# Side-chain replacements in a minibinder against a cyclic nucleotide-binding protein

## The starting design

The starting design is a 77-residue minibinder of three helices, set against a mostly helical surface of a cyclic nucleotide-binding protein from Hyphomicrobiales. All structures and binding effects described here are computed, and none has been measured in a laboratory.

Target sequence: MALEDDVAKLARNGIFAALGPEALRLLAFSAETRILRAGDILFRRDDVSNGGFALLTGSVALDPSDHGVATARIVRPPALIGELALLTQTKRPATAIAREPSSVLRISQQLFRRILSEYPSSAERLQQSLAARLTGFTAELAAVWGDGPEPAEAARSEGE

Starting binder sequence: SDEELKEELEELMEDLAILIMILAKNPKDKKLFAKIRKTLKMMRKIVREMPHVGIDVDALEDLEDSFERVERKARRQ

Computed backbone of the complex, before any changes:
């Protein structure tokens, strides 16, 4: 019941939707839930980490500055936060602060790798979805930069 | 607009991170390797020629380094 609610919330995001319901259930079941109050800091800029978060409810501000910048990006659910840390141990590029009561799932690097390993069809769907977004972006950029001598020709002539 | 481009590039960097993880576990799709390499080169060119967009250069370097490691490992197979 609470698990299926979390799965349904996550499934509205394209990355989680591509994983499919069985993989999402394992993710939601295995991830650590963390409850945040308004003003709680999820992580600080320059923290070293090897995990990410799925925002289920509330909202989080990502502030890349040393403080005082009013232009922090607001992330609303469902969203994946800090995905680079799922790939490799990295420094956080911004401080994440809950703007309101929020709930997140903490996703370790190992959990995400386990999901991709145990659900290879989910991994393939996710790969296909993201690869299509890459193709769309590079085509869009090549169309804008077509007057440049370099990226438009390389993007169009790549045939492999 | 520059802000829209920045948002698209940030989202693309997140997508690349996930793709590199997937390739690390199953490095069979040579077309995807080439596509990722091309995308990373385009992003580096944007950083060089349009620095005002404000892309996180350290994050891009992490992606480039991680991709190179996956590429090197795949060549041994």
């Amino acid at each position: 019941m609470a698990l299926e609610d979390d799965v349904a919330k996550l499934a509205r995001n394209g990355i989680f939707a591509a994983l499919g319901p069985e993989a999402l259930r394992l993710l939601a079941f295995s991830a650590e839930t963390r409850i945040l109050r308004a003003g709680d800091i999820l992580f600080r800029r320059d923290d070293v980490s090897n995990g990410g978060f799925a925002l289920l409810t509330g909202s989080v501000a990502l502030d890349p500055s040393d403080h005082g910048v009013a232009t922090a990006r607001i992330v609303r659910p469902p969203a994946l936060i800090g995905e680079l840390a799922l790939l490799t141990q990295t420094k956080r590029p911004a401080t994440a602060i809950a703007r309101e009561p929020s709930s997140v799932l903490r996703i370790s690097q190992q959990l995400f790798r386990r999901i991709l390993s145990e659900y290879p069809s989910s991994a393939e769907r996710l790969q296909q979805s993201l690869a299509a977004r890459l193709t769309g972006f590079t085509a869009e950029l090549a169309a804008v930069w077509g007057d440049g001598p370099e990226p438009a020709e390389a993007a169009r002539s790549e045939g492999e | 607009s520059d802000e829209e481009l920045k948002e698209e590039l940030e989202e693309l960097m997140e997508d690349l991170a996930i793709l590199i993880m997937i390739l690390a576990k199953n490095p069979k799709d040579k077309k995807l390797f080439a596509k990722i390499r091309k995308t990373l080169k385009m992003m580096r060119k944007i950083v060089r020629e349009m620095p005002h967009v404000g892309i996180d250069v350290d994050a891009l370097e992490d992606l480039e380094d991680s991709f190179e490691r996956v590429e090197r490992k795949a060549r041994r197979q």

The binder's first helix supplies most of the interface. Its L12, L16, I18, L19, M21 and I22 lie along a largely nonpolar stretch that includes target F112, L126, L130, L134 and F137, while its E11 and D15 form salt bridges with target R133. The second helix runs beside the target from Q127 to W145, and the third meets target L84 and L87.

Each trial modifies the current lead, the best design so far, and is judged against it.

## Trial 1: I22K and L63W

Binder I22, in the first helix, rests against target L116, L126 and Q127, while L63, in the third, meets target L84. Replacing both is predicted to impair binding severely, and the variant cannot be placed reliably. A charge among leucines and an oversized ring are both plausible causes.

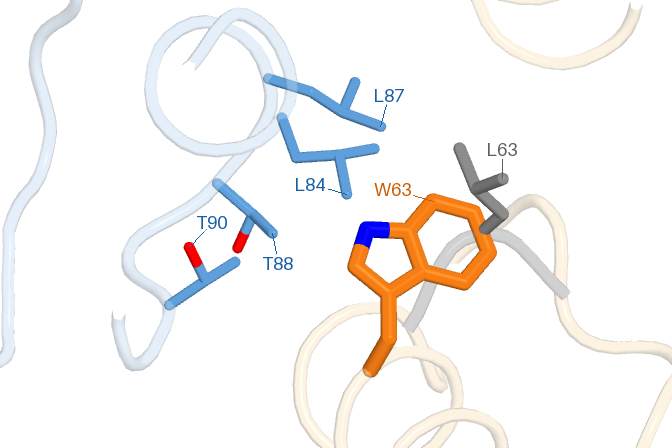
L63W overlaid on the earlier pose near target L84, L87 and T88, with the old side chain gray, the new one orange and target residues blue. In every panel, a dashed line is a polar contact in that particular model; only those that persist from model to model count as bonds in the text.

## Trial 2: M21Q and E49L

First-helix M21 sits against target L86, L87 and F112, and second-helix E49 only grazes target W145. The pair is expected to reduce affinity. Q21 keeps the L87 and F112 contacts and hydrogen-bonds to the L86 backbone, while L49 finds no lasting partner. The hydrogen bond may not repay the cost of burying an amide, though neither replacement is tested alone.

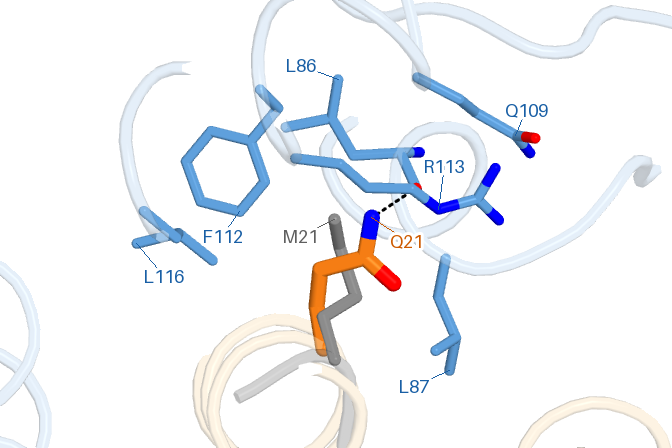
M21Q beside target L86, L87 and F112.

## Trial 3: E11R and L19G

In the first helix, E11 pairs with target R133, and L19 lies against target Q127, L130 and L134. These replacements are predicted to impair binding greatly, leaving no dependable model of the complex. Arginine could repel R133, while glycine removes a nonpolar side chain and tends to loosen a helix.

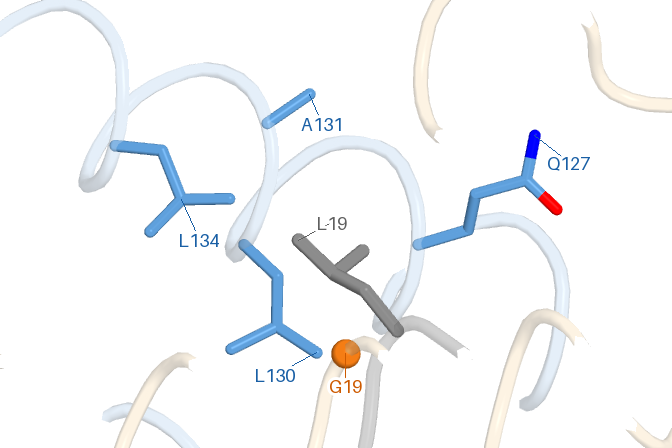
L19G with target Q127, L130 and L134.

## Trial 4: L12W and E49R

Binder L12 contacts target L134 and F137 from the first helix, and E49 lies at the fringe near target W145. The combination is expected to reduce affinity sharply. No clear binding arrangement emerges. Tryptophan may be too bulky for the leucine's space, although the charge reversal could also contribute.

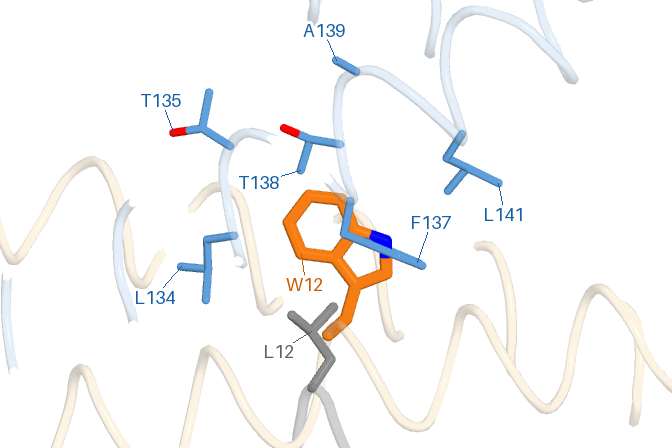
L12W laid onto the earlier pose, near target L134, F137 and L141.

## Trial 5: K31I and K38R

Neither of these second-helix lysines holds a steady contact with the target. Replacing them is predicted to impair binding heavily, and the binder's position becomes uncertain. The contacts do not explain this result.

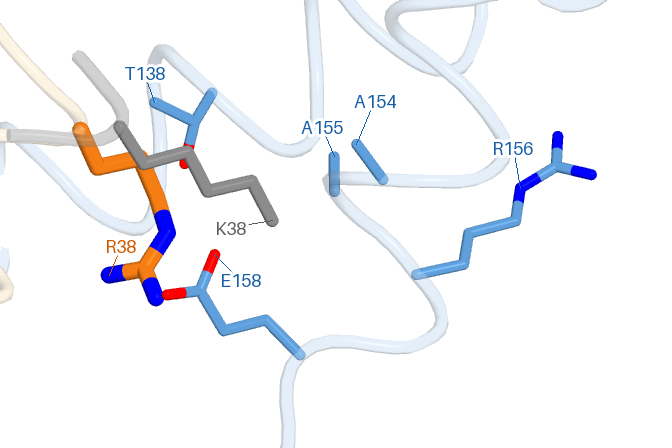
K38R superimposed on the earlier pose, with target T138, R156 and E158.

## Trial 6: I18F

Binder I18 points from the first helix toward target I15, L126 and L130. Phenylalanine here is expected to reduce affinity greatly, and no trustworthy placement is found. Both side chains are nonpolar, so the likely difficulty is the size and shape of the rigid ring.

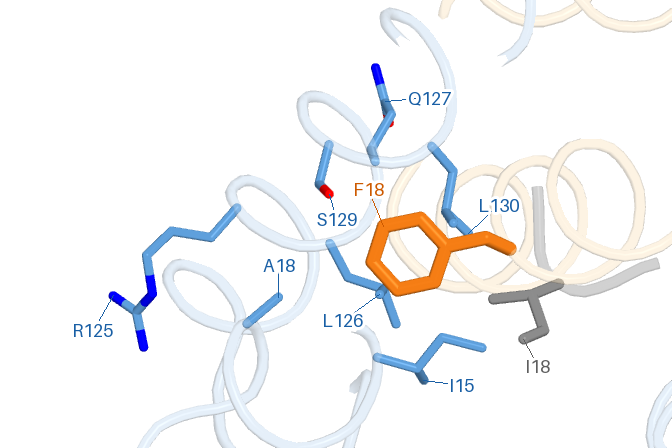
I18F on the earlier pose, among target I15, L126 and L130.

## Trial 7: L12I

Binder L12, which leans on target L134 and F137, becomes its isomer. The replacement is predicted to impair binding severely, with no settled position for the binder. Isoleucine branches closer to the backbone and favors helices less. Together with the tryptophan variant, this suggests that the site depends on leucine's particular shape.

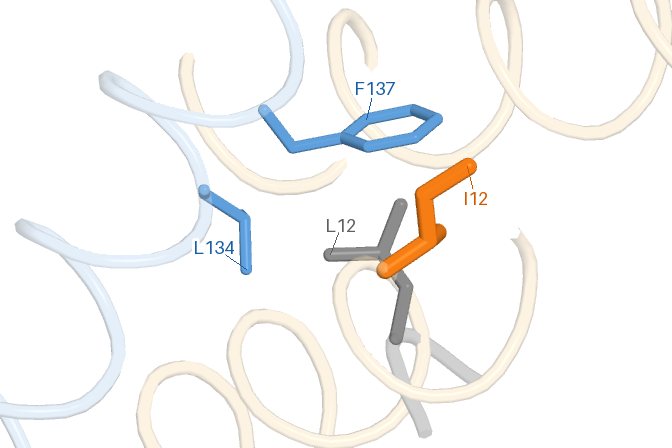
L12I overlaid on the earlier pose beside target L134 and F137.

## Trial 8: D56V and S66I

Loop residue D56 brushes target P93, and third-helix S66 contacts target L87. The pair is expected to reduce affinity by a wide margin. The complex cannot be modelled with confidence. A branched side chain at binder position 66 might crowd L87, but the loop replacement cannot be excluded.

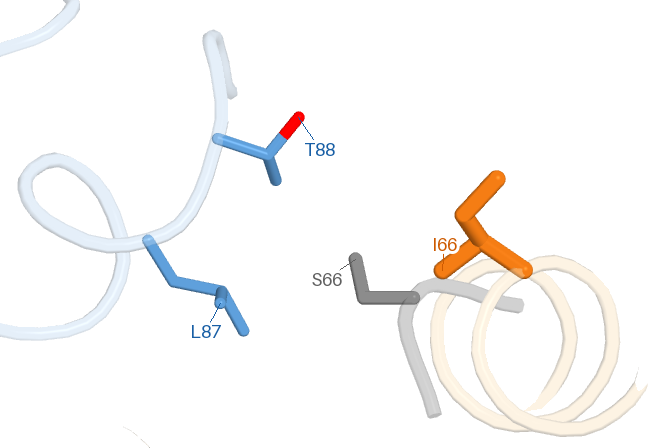
S66I placed on the earlier pose near target L87 and T88.

## Trial 9: E14Q

First-helix E14 lies against target E83, bringing two negative charges together. The neutral amide is predicted to impair binding greatly, and no reliable arrangement results. Removing a repulsion would ordinarily help, so the starting contacts leave this outcome unexplained.

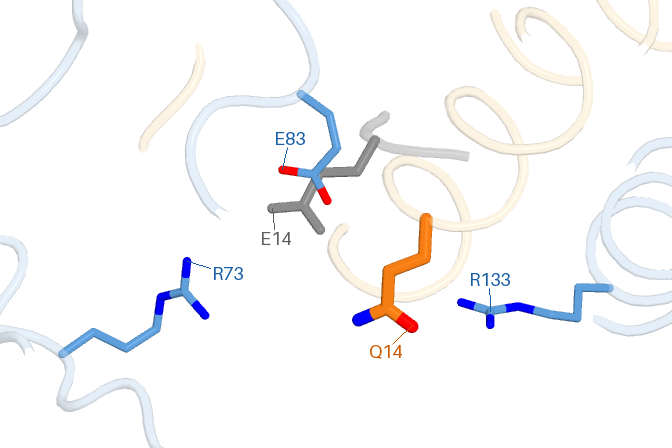
E14Q on the earlier pose, with target R73, E83 and R133.

## Trial 10: A59T

Binder A59, in the third helix, makes only glancing contact with target L84. Threonine is expected to reduce affinity steeply, and the binder's placement is unresolved. The space may be too tight, or a side chain branched near the backbone may disturb the helix.

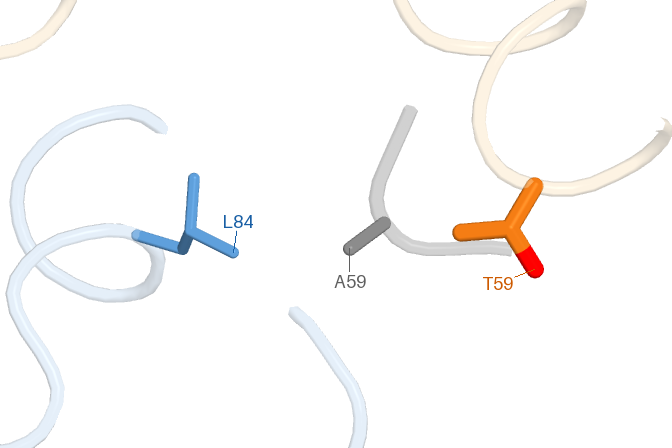
A59T superimposed on the earlier pose next to target L84.

## Trial 11: K35L

Second-helix K35 rests on target L134 and hydrogen-bonds to target T135. Leucine is predicted to improve binding. L35 gives up the hydrogen bond but keeps L134 and adds target A131, probably because this patch suits a wholly nonpolar side chain. Elsewhere, binder E11 and M50 lose their packing against target R133 and W145, respectively. K35L is carried forward in the current lead.

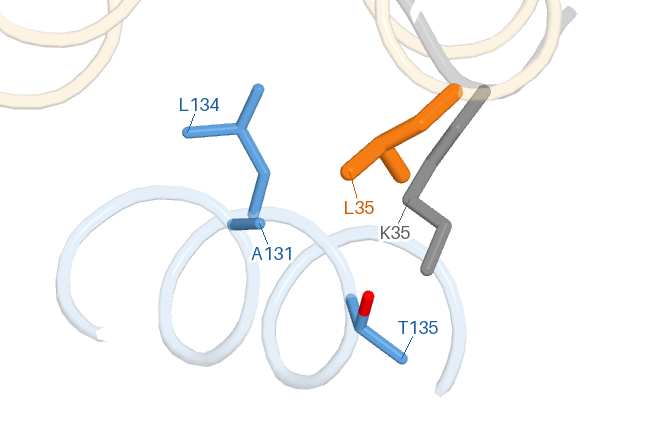
K35L with target A131, L134 and T135.

## Trial 12: M50Q

In the current lead, loop residue M50 has no persistent target contact. Glutamine is expected to leave affinity about the same. Q50 reaches target W145 and binder D62 meets target L84, while binder K25 loses target S117. These shifts may offset one another, and the replacement is not kept.

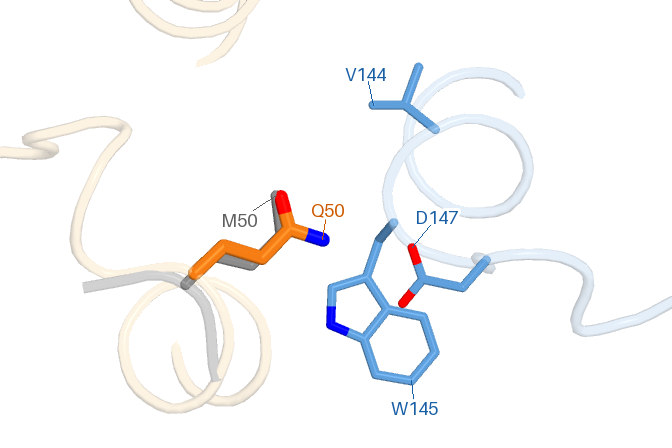
M50Q near target V144, W145 and D147.

## Trial 13: I18W and M42L

Binder I18 now sits among target E83, F112, L126 and L130, and second-helix M42 covers target T138 and L141. The two replacements are predicted to impair binding severely.

W18 spreads across target I15, L80, L86, F112, L126 and L130, and L42 shifts to target A142. The second helix gains contacts with target T138, but binder E8 and L9 leave target F137, and binder A17 leaves target L84. The large ring may lever the first helix out of position, consistent with I18F, though M42L may share the blame.

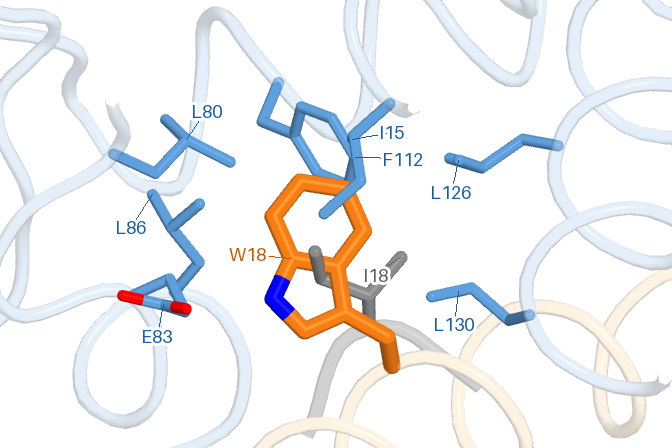
I18W among target I15, L80, L86, F112, L126 and L130.

## Trial 14: E14N and L19A

Binder E14 adjoins target E83, while L19 spans target Q127, L130 and L134. Shortening both is expected to reduce affinity. N14 hydrogen-bonds to E83 and binder E10 gains a salt bridge with target R73, but A19 scarcely reaches the two leucines, and binder T39 loses L134. The lost nonpolar packing probably outweighs the polar gains.

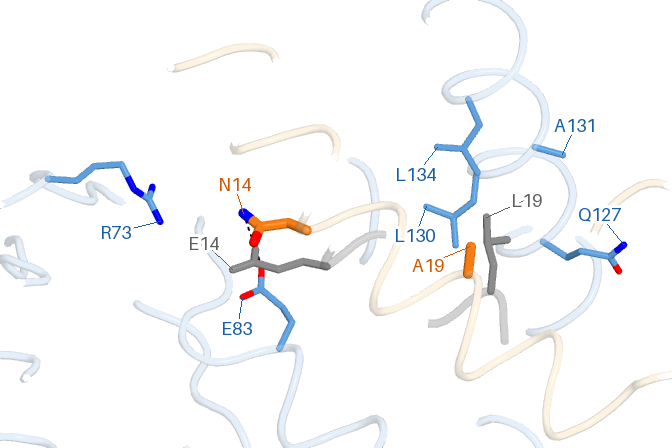
L19A and E14N with target R73, E83, L130 and L134.

## Trial 15: L19G and S66A

This trial removes the binder L19 side chain from target Q127, L130 and L134, and trims binder S66 beside target L87. It is predicted to impair binding greatly. G19 retains only a trace of contact with L130, and A66 has no stable partner. Every variant that shortens L19 fares worse, suggesting that its bulk matters, although each also carries a second replacement.

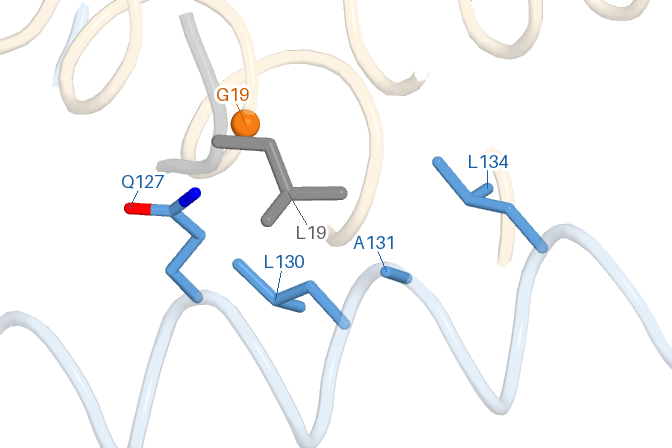
L19G facing target Q127, L130, A131 and L134.

## Trial 16: M21I and D56M

Binder M21 contacts target L86, L87 and F112, while D56 just reaches target P93 from its loop. Together the replacements are expected to enhance affinity. I21 holds the same partners, M56 settles against P93, and binder D62 gains target L84. Methionine plausibly suits the proline ring better than a carboxylate does, while isoleucine keeps position 21 nonpolar. Their contributions are not separated, and both enter the current lead.

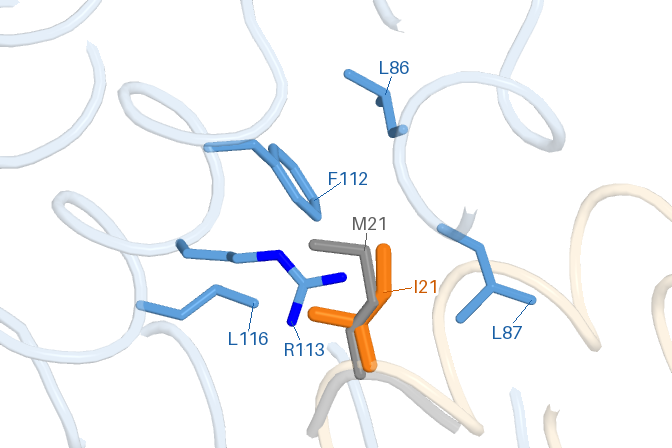
M21I beside target L86, L87, F112 and L116.

## Trial 17: K25V and T39V

First-helix K25 lies against target L116 and S117, and second-helix T39 against target L134. The two valines are predicted to improve binding. V25 keeps its partners and adds target R113, V39 stays on L134, and binder I21 and I22 both pick up L116. A shorter side chain at 25 may let the helix sit closer, and exchanging a hydroxyl for a methyl at 39 may suit the facing leucine. Either could account for the gain, and both are carried forward.

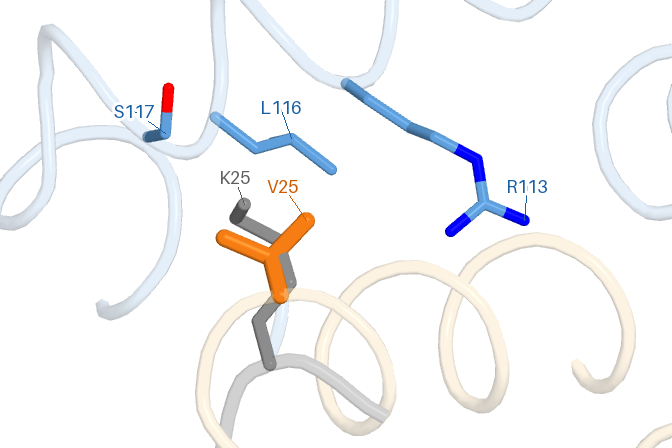
K25V with target R113, L116 and S117.

## Trial 18: E14R and A17V

In the current lead's first helix, E14 touches target E83 and forms a salt bridge with target R73, while A17 meets target E83 and L87. The pair is predicted to leave binding essentially unchanged.

R14 contacts target I15 and E83 but approaches the positive target R133, and V17 trades L87 for target L84. Binder E10 takes over the bridge to R73, so gains and losses may cancel. A negative charge at 14 seems dispensable in this setting. Neither replacement is kept.

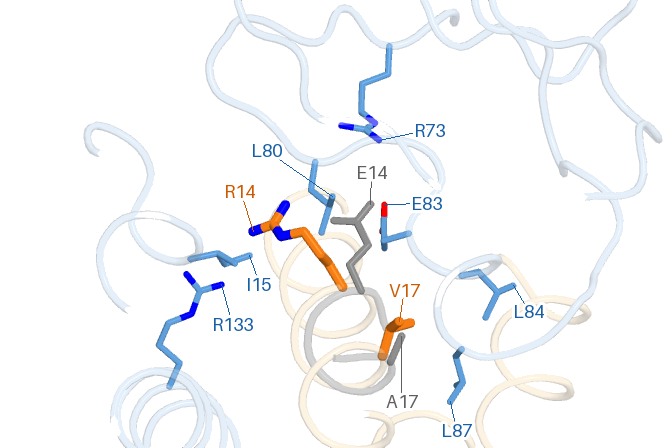
E14R and A17V among target I15, R73, E83, L84 and R133.

## Trial 19: I18F

Phenylalanine is tried again, now with binder I18 enclosed by target I15, E83, F112, L126 and L130. It is expected to reduce affinity sharply. F18 gains target L80 and L86 but abandons L126 and L130. Binder A17 also loses target L87, and binder I21 loses target L116. As with tryptophan, the ring appears to fit only at its neighbors' expense.

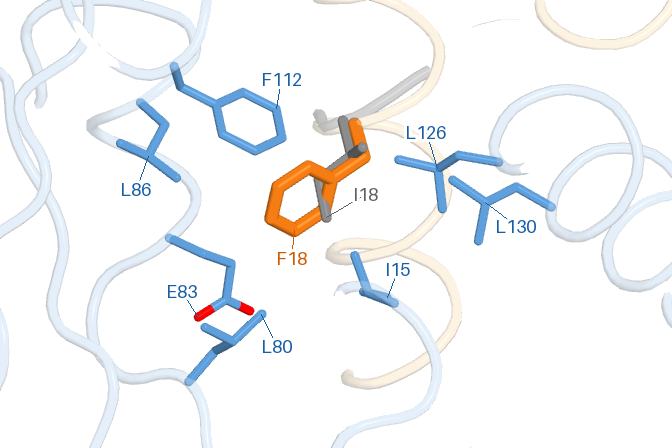
I18F with target I15, L80, E83, L86 and F112.

## The final design

The best design comes from trial 17 and carries M21I, K25V, K35L, T39V and D56M. Together these are predicted to improve binding greatly over the start, and the interface is modelled with confidence.

Final binder sequence: SDEELKEELEELMEDLAILIIILAVNPKDKKLFALIRKVLKMMRKIVREMPHVGIMVDALEDLEDSFERVERKARRQ

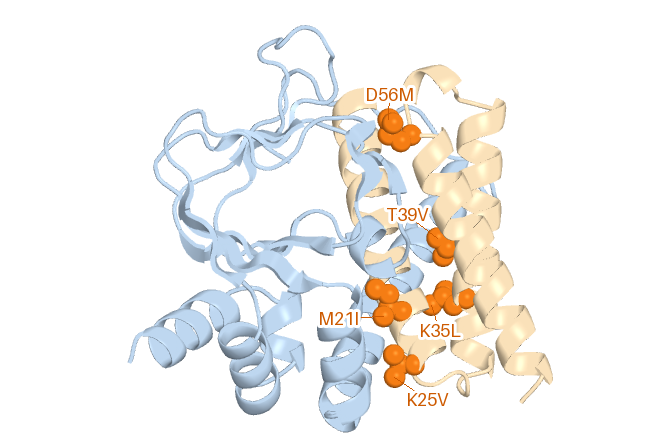
The whole final complex, with the target pale blue, the binder pale orange and side chains that differ from the start as orange spheres.

## What this target wants from a binder

The predictions favor a first helix with closely fitted aliphatic side chains. Binder L12 and L19 cover the target surface around L130, L134 and F137, I18 fits among target I15, F112, L126 and L130, and I21 and I22 meet target L116. Polar contacts border this core, joining binder E14, D15, D29 and D62 to target R73, R133, Q127 and T90, respectively.

Around the core, the predictions favor modest nonpolar residues. The clearest case is leucine at binder position 35, against target A131 and L134. Valines at 25 and 39 are supported as a pair, as are isoleucine at 21 and methionine at 56.

They disfavor aromatic rings at binder position 18, isoleucine at 12, glutamine at 14 and threonine at 59. Paired trials also caution against shortening L19, enlarging L12 or L63, replacing S66, changing K31 and K38 together, or putting polar groups at 21 or 22. On this surface, extra contacts appear to help only when the first helix keeps its existing fit.